Target, a DUF6922 domain-containing protein from Candidatus Shapirobacteria: MGLPKFFQSCFPSYDLTRLNIKKDKNLIVTQILNFGTEKEIEWLGKNYSQEEIEEVVRFPISGMWMKSVLLYWLNIFGIKISQNNLGKAIINLNSI

Starting binder, a nanobody (VHH): EVQLVESGGGLVQAGGSLRLSCVASGIISSSGAMAWYRQPPGNERDWVATIISSLKWYADSVKGRFTVSRDNAKNTLYLQMNSLEPEDTATYYCWDNDNQIWGQGTLVTVSS

Predicted complex (target, then binder):
């Protein structure tokens, strides 16, 4: 099952028709939280439970997060993570 | 220029209920995130609940007991607090993400 076309800006390097809401949950949640507008975030809340979204923020995918965005969502959910884990999650442009 | 004013705090016995209000004195985006936080005596400010558009998210400690809501016509954010426990004792703050502002807080004291 692919995502609606209006999500393409959240997934600039992905083929939306190949993303699966169940199998690709961590990626989909991460990208929408980083790049989504209210419309995409509202869709996220309708398709995933709060607990599922919190889990993605609590165990952030390495190298996938803008720092200010991750800090925002950590604060929204009241989640604390170590500085080491925060650092591993942040997009490292020098590795490109 | 936007100001947030909380009200509705007070002293209540465990098991009781209170409804907090947060009135905005300026333009609030109906699309922006607003939240309730609380600061227990001697502790850091903790997240309680967030409303974004139609989504409502809650801290684990308050799920099933607290309900956040918004009345856009009145520029007011609400927090309905039921089944209050002594651990809910705190100063409760309203937060508006778009304007990056806090209210001044309203004290809730839950006695056993």
């Amino acid at each position: 099952m692919g995502l609606p076309k209006f999500f393409q800006s959240c997934f600039p390097s992905y083929d939306l028709t190949r993303l699966n809401i169940k199998k690709d949950k961590n990626l989909i949640v991460t990208q929408i939280l980083n790049f989504g507008t209210e419309k995409e975030i509202e869709w996220l809340g309708k398709n995933y439970s709060q607990e599922e979204i919190e889990e993605v923020v609590r165990f952030p995918i390495s190298g996938m997060w803008m720092k200010s965005v991750l800090l925002y969502w950590l604060n929204i959910f009241g989640i604390k993570i170590s500085q080491n884990n925060l650092g591993k999650a942040i997009i490292n442009l020098n590795s490109i | 220029e936007v100001q947030l004013v909380e009200s509705g705090g007070g002293l209540v016995q465990a098991g009781g209920s209170l409804r907090l209000s947060c009135v905005a004195s300026g333009i609030i985006s109906s699309s922006g995130a607003m939240a309730w936080y609380r600061q227990p005596p001697g502790n850091e400010r903790d997240w309680v609940a967030t409303i974004i558009s139609s989504l409502k998210w809650y801290a684990d400690s308050v799920k099933g007991r607290f309900t956040v809501s918004r009345d856009n016509a009145k520029n007011t954010l609400y927090l309905q607090m039921n089944s209050l426990e002594p651990e809910d004792t705190a100063t409760y703050y309203c937060w508006d993400n778009d304007n990056q502002i806090w209210g001044q807080g309203t004290l809730v004291t839950v006695s056993s």

The site on the target is mostly helical. It combines acidic residues (Glu38, Glu42, Glu51, Glu54), hydrophobic and aromatic ones (Ile41, Ile53, Tyr72, Trp73, Ile76, Phe77), and Gly45, Gln50 and Asn75, with Gly78 and Lys80 in a loop. Residues are numbered sequentially along each chain, not by an antibody scheme. All structures and effects described here come from computation, and none has been measured in an experiment.

The starting nanobody meets this site through its three binding loops (CDR1, CDR2 and CDR3) and its framework. In CDR2, Ile52, Leu55 and Trp57 lie against the target, while Ser53 and Ser54 hydrogen bond to its Glu42. From the framework, Tyr37, Glu44 and Trp47 reach the target's stretch from Asn75 to Lys80. Each variant is built on the running best and compared with it, beginning with this design.

What happens when the binder's serine 31, in CDR1, is changed to tyrosine?

Result: The substitution is predicted to be neutral. Ser31 only grazes the target's Glu38, and the much larger tyrosine does no more. The ring appears to find room but no useful partner, and the starting design stays the running best.

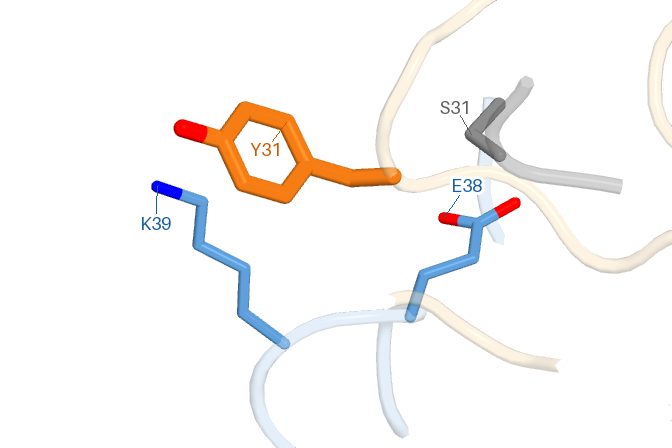
Serine 31 to tyrosine near the target's Glu38 and Lys39, with the old side chain in gray, the new one in orange and target residues in blue. In every panel, a dashed line is a polar contact in that particular model; the description keeps to bonds found in a majority of the models.

How does the binder respond to isoleucine 52 to asparagine together with tyrosine 58 to isoleucine, both in CDR2?

Result: Predicted affinity falls sharply. In the running best, Ile52 rests against the target's Trp73, and the backbone of Tyr58 hydrogen bonds to the target's Gln50. The variant cannot be placed reliably on the target, so its contacts are unknown. A polar amide may be a poor replacement for a hydrocarbon beside Trp73, but either substitution could be responsible, and neither is kept.

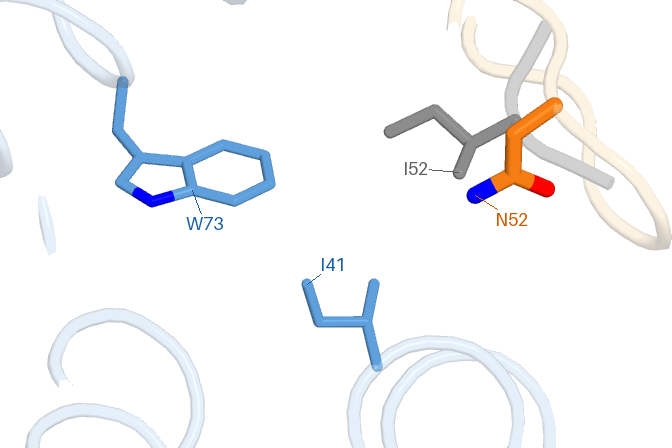
Isoleucine 52 to asparagine beside the target's Ile41 and Trp73, with the variant laid onto the earlier design's pose.

What is the effect of alanine 33 to leucine in CDR1, combined with tryptophan 57 to tyrosine in CDR2?

Result: This variant is expected to be a much weaker binder. The binder's Ala33 lightly touches the target's Tyr72, while Trp57 spreads across the target's Gln50, Trp73 and Phe77. With both replaced, no dependable binding arrangement emerges. Leucine adds bulk and tyrosine removes some, and this variant alone cannot say which matters. It is set aside.

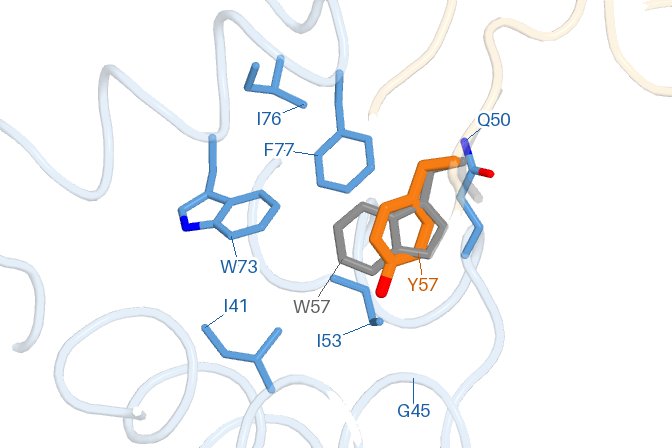
Tryptophan 57 to tyrosine among target residues including Gln50, Trp73 and Phe77.

What follows from changing asparagine 97, in CDR3, to arginine?

Result: Predicted affinity is essentially unchanged. Arginine lies against the target's Tyr72 as asparagine does, and the binder's Trp95 now touches that ring too. The position evidently accommodates a long, positive side chain, but the added contact brings no clear advantage, so Asn97 stays.

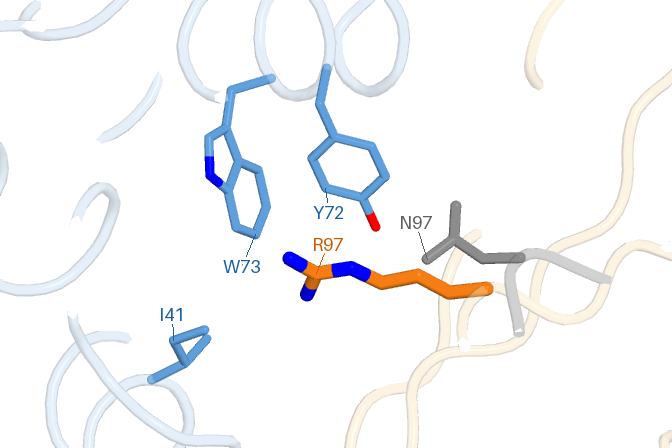
Asparagine 97 to arginine near the target's Ile41, Tyr72 and Trp73.

How does tyrosine 58 to glutamate, in CDR2, fare?

Result: The substitution is predicted to be strongly deleterious. The binder's Tyr58 bonds to the target's Gln50 through its backbone, which glutamate could in principle also do, yet the variant has no trustworthy pose. One possibility is that a negative charge is unwelcome near the target's Glu51 and Glu54. Another is that the ring helps support the binder's own structure. Tyr58 is retained.

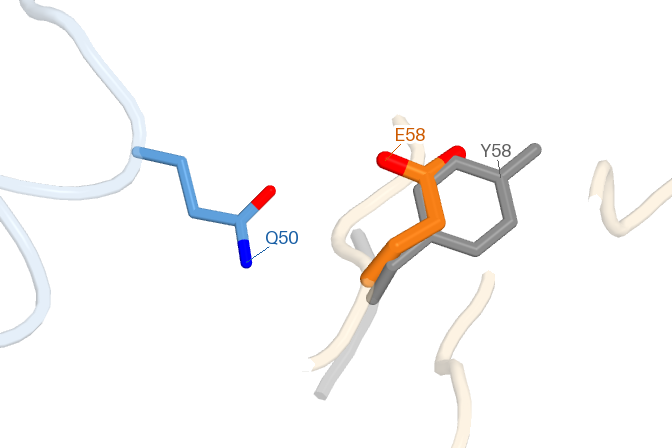
Tyrosine 58 to glutamate next to the target's Gln50.

What does serine 31 to isoleucine do in CDR1?

Result: The variant is expected to bind about as well as the running best. Isoleucine turns serine's glancing touch on the target's Glu38 into real packing. A hydrocarbon side chain probably has little to gain against a charged residue, and the substitution is not adopted.

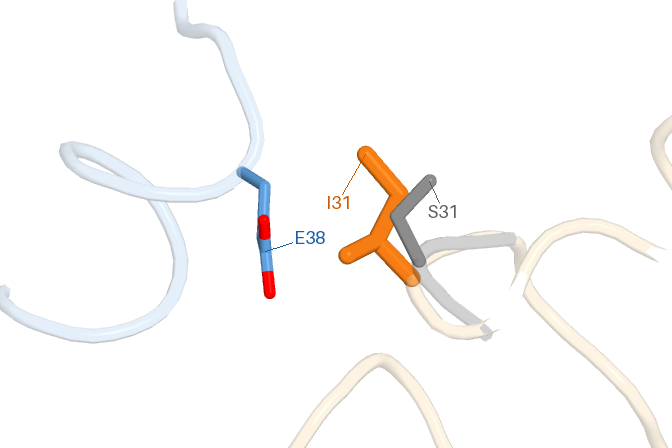
Serine 31 to isoleucine beside the target's Glu38.

What if asparagine 97 in CDR3 is changed to glutamate?

Result: Predicted affinity drops steeply. The binder's Asn97 sits against the target's Tyr72, whereas the glutamate variant yields no credible complex. Since the longer arginine is tolerated here, size is an unlikely cause. Negative charge, facing an aromatic ring on an already acidic site, is the more plausible one. The running best is unchanged.

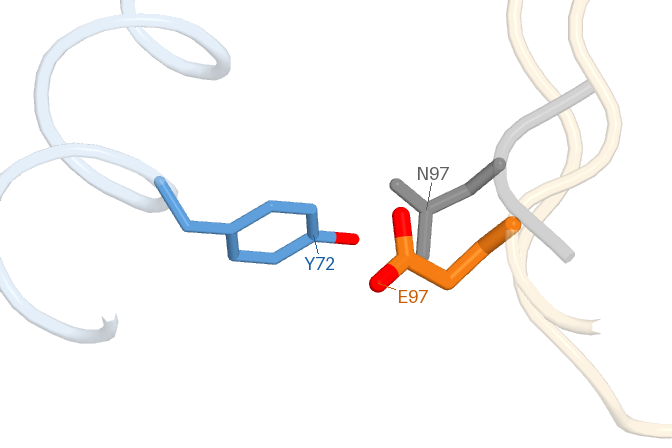
Asparagine 97 to glutamate by the target's Tyr72.

What comes of alanine 33 to glycine in CDR1, paired with tryptophan 57 to tyrosine in CDR2?

Result: This variant is expected to be a much stronger binder, and it becomes the running best. Where Ala33 only brushed the target's Tyr72, the backbone of Gly33 hydrogen bonds to it. Tyr57 keeps tryptophan's contacts with the target's Gln50 and Phe77 but gives up Trp73.

The surrounding interface shifts too. The binder's Ile52 gains packing on Tyr72, and its Asn97 bonds to the Tyr72 backbone and reaches the target's Ile76. In exchange, the binder's Tyr37 loses a hydrogen bond to Asn75, and its Trp47 stops packing against Ile76.

The earlier leucine variant also carries Tyr57, so the gulf between the two variants comes from position 33. Having no side chain there may let the loop settle closer to Tyr72. How the gain over the starting design divides between Gly33 and Tyr57 remains unknown.

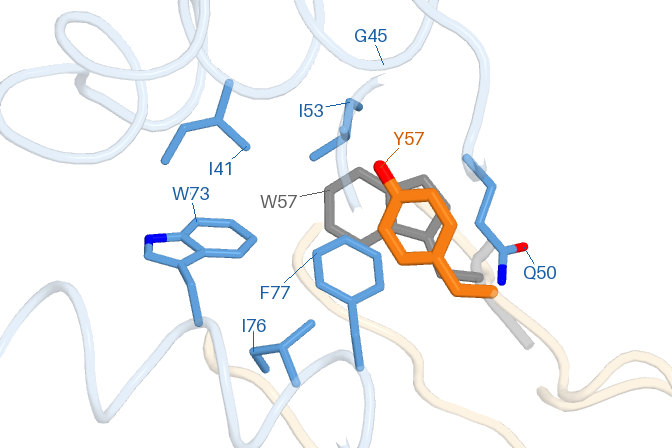
Tryptophan 57 to tyrosine, shown with target residues including Gln50, Trp73, Ile76 and Phe77.

How do serine 31 to phenylalanine in CDR1 and serine 53 to histidine in CDR2 act together?

Result: Predicted affinity falls. In the running best, the binder's Ser31 now packs against the target's Glu38, and Ser53 hydrogen bonds to both Glu38 and Glu42. Phe31 scarcely reaches Glu38. His53 lies against both glutamates and Ile41 but makes neither bond, although the backbone of the binder's Ser54 gains one to Glu42. Losing a small hydroxyl well suited to carboxylates may be the cost, but the substitutions are not tested separately. Both serines stay.

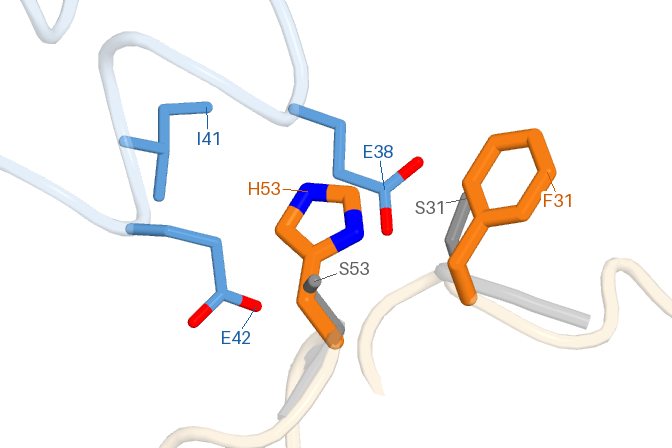
Serine 53 to histidine and serine 31 to phenylalanine, with the target's Glu38, Ile41 and Glu42.

What is the outcome of isoleucine 52 to tyrosine with tyrosine 58 to valine, both in CDR2?

Result: The pair is predicted to be deleterious. Tyr52 keeps isoleucine's contacts with the target's Tyr72, Trp73 and Ile76 and adds Ile41. Val58 preserves the backbone bond to Gln50, and the binder's Thr50 gains contact with Phe77. However, the binder's Ser53 loses its hydrogen bonds to Glu38 and Glu42, along with its packing on Glu38. The larger ring may displace its neighbor, though valine could also contribute. The variant is dropped.

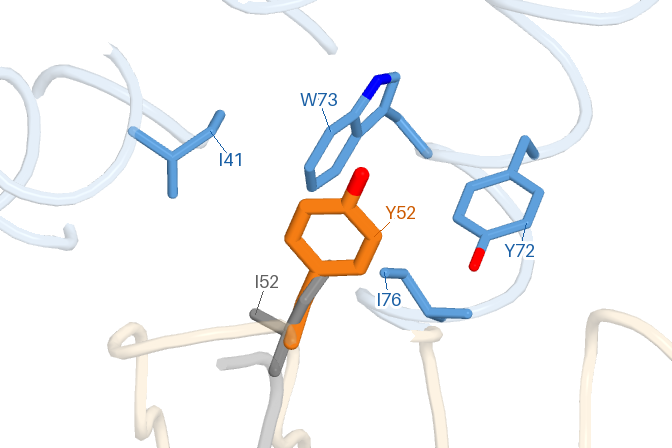
Isoleucine 52 to tyrosine amid the target's Ile41, Tyr72, Trp73 and Ile76.

What happens with serine 29 to aspartate, in CDR1?

Result: The variant is expected to be a weaker binder and is not kept. Neither residue makes lasting contact with the target, so the contacts offer no explanation. Longer-range repulsion from the acidic site or a change in loop shape is possible.

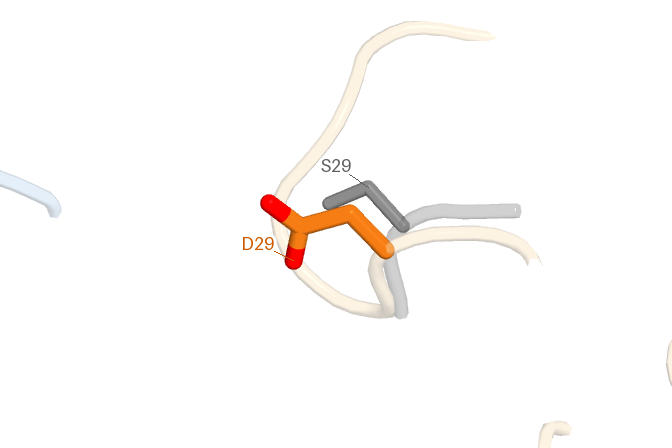
Serine 29 to aspartate, with no target residue close enough to be drawn.

And what of serine 31 to aspartate, in the same loop?

Result: Predicted affinity declines. Aspartate rests against the target's Glu38 as serine does, but it brings two negative charges close together. Tyrosine and isoleucine are tolerated here in the starting design, which points to repulsion more than to size. Ser31 remains.

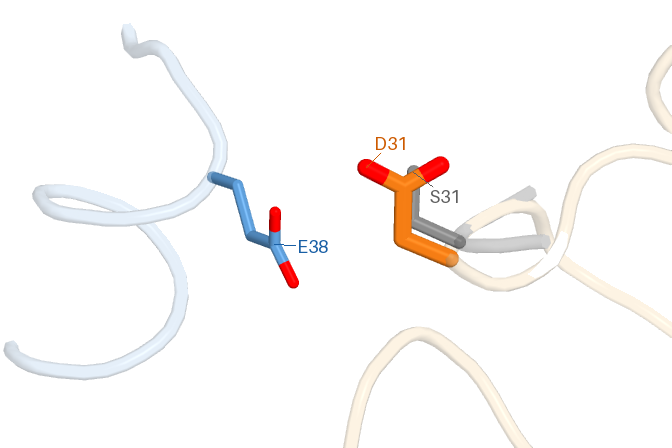
Serine 31 to aspartate alongside the target's Glu38.

How does the design respond to threonine 50 to serine, in CDR2?

Result: The substitution is predicted to be beneficial, and this variant becomes the running best. Both residues pack against the target's Ile76 and hydrogen bond to its backbone, so the contacts do not account for the gain. Serine keeps the hydroxyl and sheds a methyl group, which might ease a tight fit.

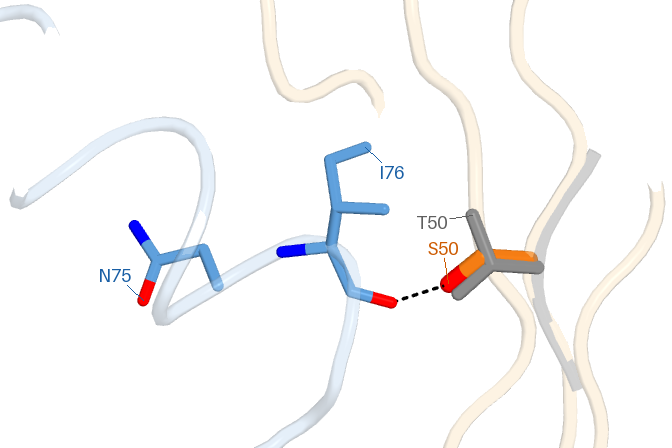
Threonine 50 to serine near the target's Asn75 and Ile76.

What do leucine 55 to phenylalanine and tyrosine 57 to phenylalanine do together in CDR2?

Result: Predicted affinity falls by a wide margin. In the running best, Leu55 fits against the target's Ile41 and Gly45, and Tyr57 against its Gln50 and Phe77. No convincing pose is found for the variant. A rigid ring at 55 may not fit so close to the helix, or the hydroxyl at 57 may matter. The two cannot be told apart here, and neither substitution is carried forward.

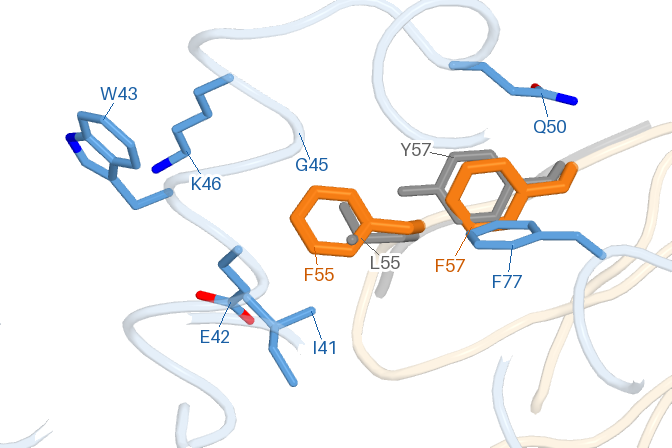
Leucine 55 to phenylalanine and tyrosine 57 to phenylalanine, with target residues including Ile41, Gly45, Gln50 and Phe77.

What is the effect of glycine 33 to glutamine, in CDR1?

Result: This variant is expected to be a far weaker binder. The backbone of Gly33 hydrogen bonds to the target's Tyr72, but with glutamine the binder can no longer be positioned with confidence. Polar glutamine and the earlier nonpolar leucine both fare badly, while alanine allows a complex, suggesting that space is the constraint. Gly33 is kept.

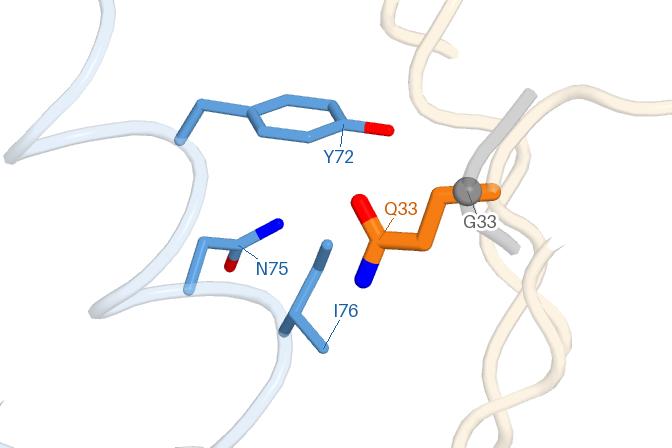
Glycine 33 to glutamine near the target's Tyr72, Asn75 and Ile76.

How does glycine 32 to leucine, also in CDR1, turn out?

Result: The substitution is predicted to be neutral. In the running best, Gly32 makes only faint contact with the target's Tyr72. Leucine instead packs against Glu38, while the binder's Ser31 loses its own packing there. One contact seems simply to replace another, and the running best stands.

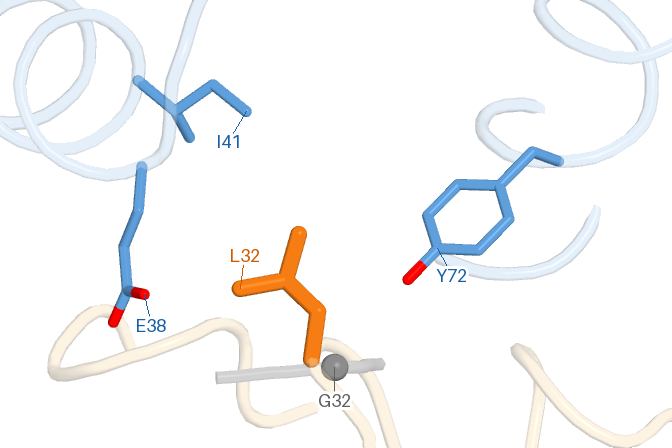
Glycine 32 to leucine with the target's Glu38, Ile41 and Tyr72.

The best design overall carries alanine 33 to glycine, threonine 50 to serine and tryptophan 57 to tyrosine. Its interface is modelled with confidence, and it is expected to be a much stronger binder than the starting nanobody.

Final sequence: EVQLVESGGGLVQAGGSLRLSCVASGIISSSGGMAWYRQPPGNERDWVASIISSLKYYADSVKGRFTVSRDNAKNTLYLQMNSLEPEDTATYYCWDNDNQIWGQGTLVTVSS

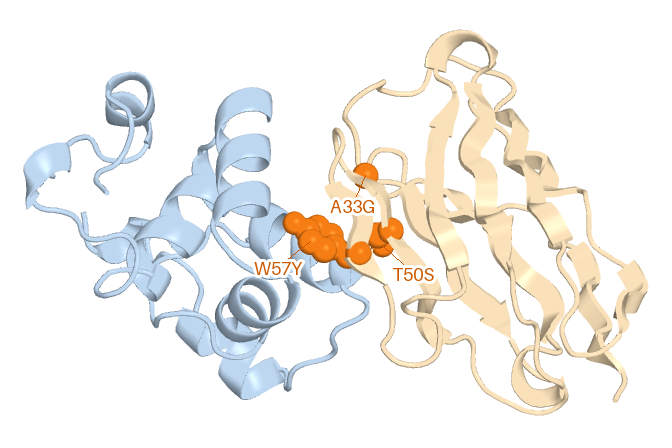
The whole final complex, with the target in pale blue, the binder in pale orange and the side chains that differ from the start as orange spheres.

For this target, the predictions favor a close fit around its Tyr72, Trp73 and Ile76. On the binder, that means glycine at 33 with its backbone bonded to Tyr72, a small hydroxyl at 50 bonded to the Ile76 backbone, and hydrophobic Ile52 against all three. Asn97 and Asp98 add hydrogen bonds to Tyr72. Alongside, the favored design has serines at 53 and 54 for the target's Glu38 and Glu42, leucine at 55 against Ile41 and Gly45, and tyrosine at 57 against Gln50 and Phe77, with the Tyr58 backbone also holding Gln50.

The framework completes the modelled interface, although these positions are never varied. The binder's Tyr37 and Trp47 bond to the target's backbone at Asn75 and Ile76, and its Glu44 and Lys63 form salt bridges with Lys80 and Glu51, respectively.

The predictions argue against a large side chain at binder position 33 and against new negative charge at 29, 31, 58 or 97. They also suggest caution with rings at 52, 53 and 55, though each is tried only alongside another substitution. Uncharged bulk at 31 or 32 can be tolerated, but it brings no predicted gain.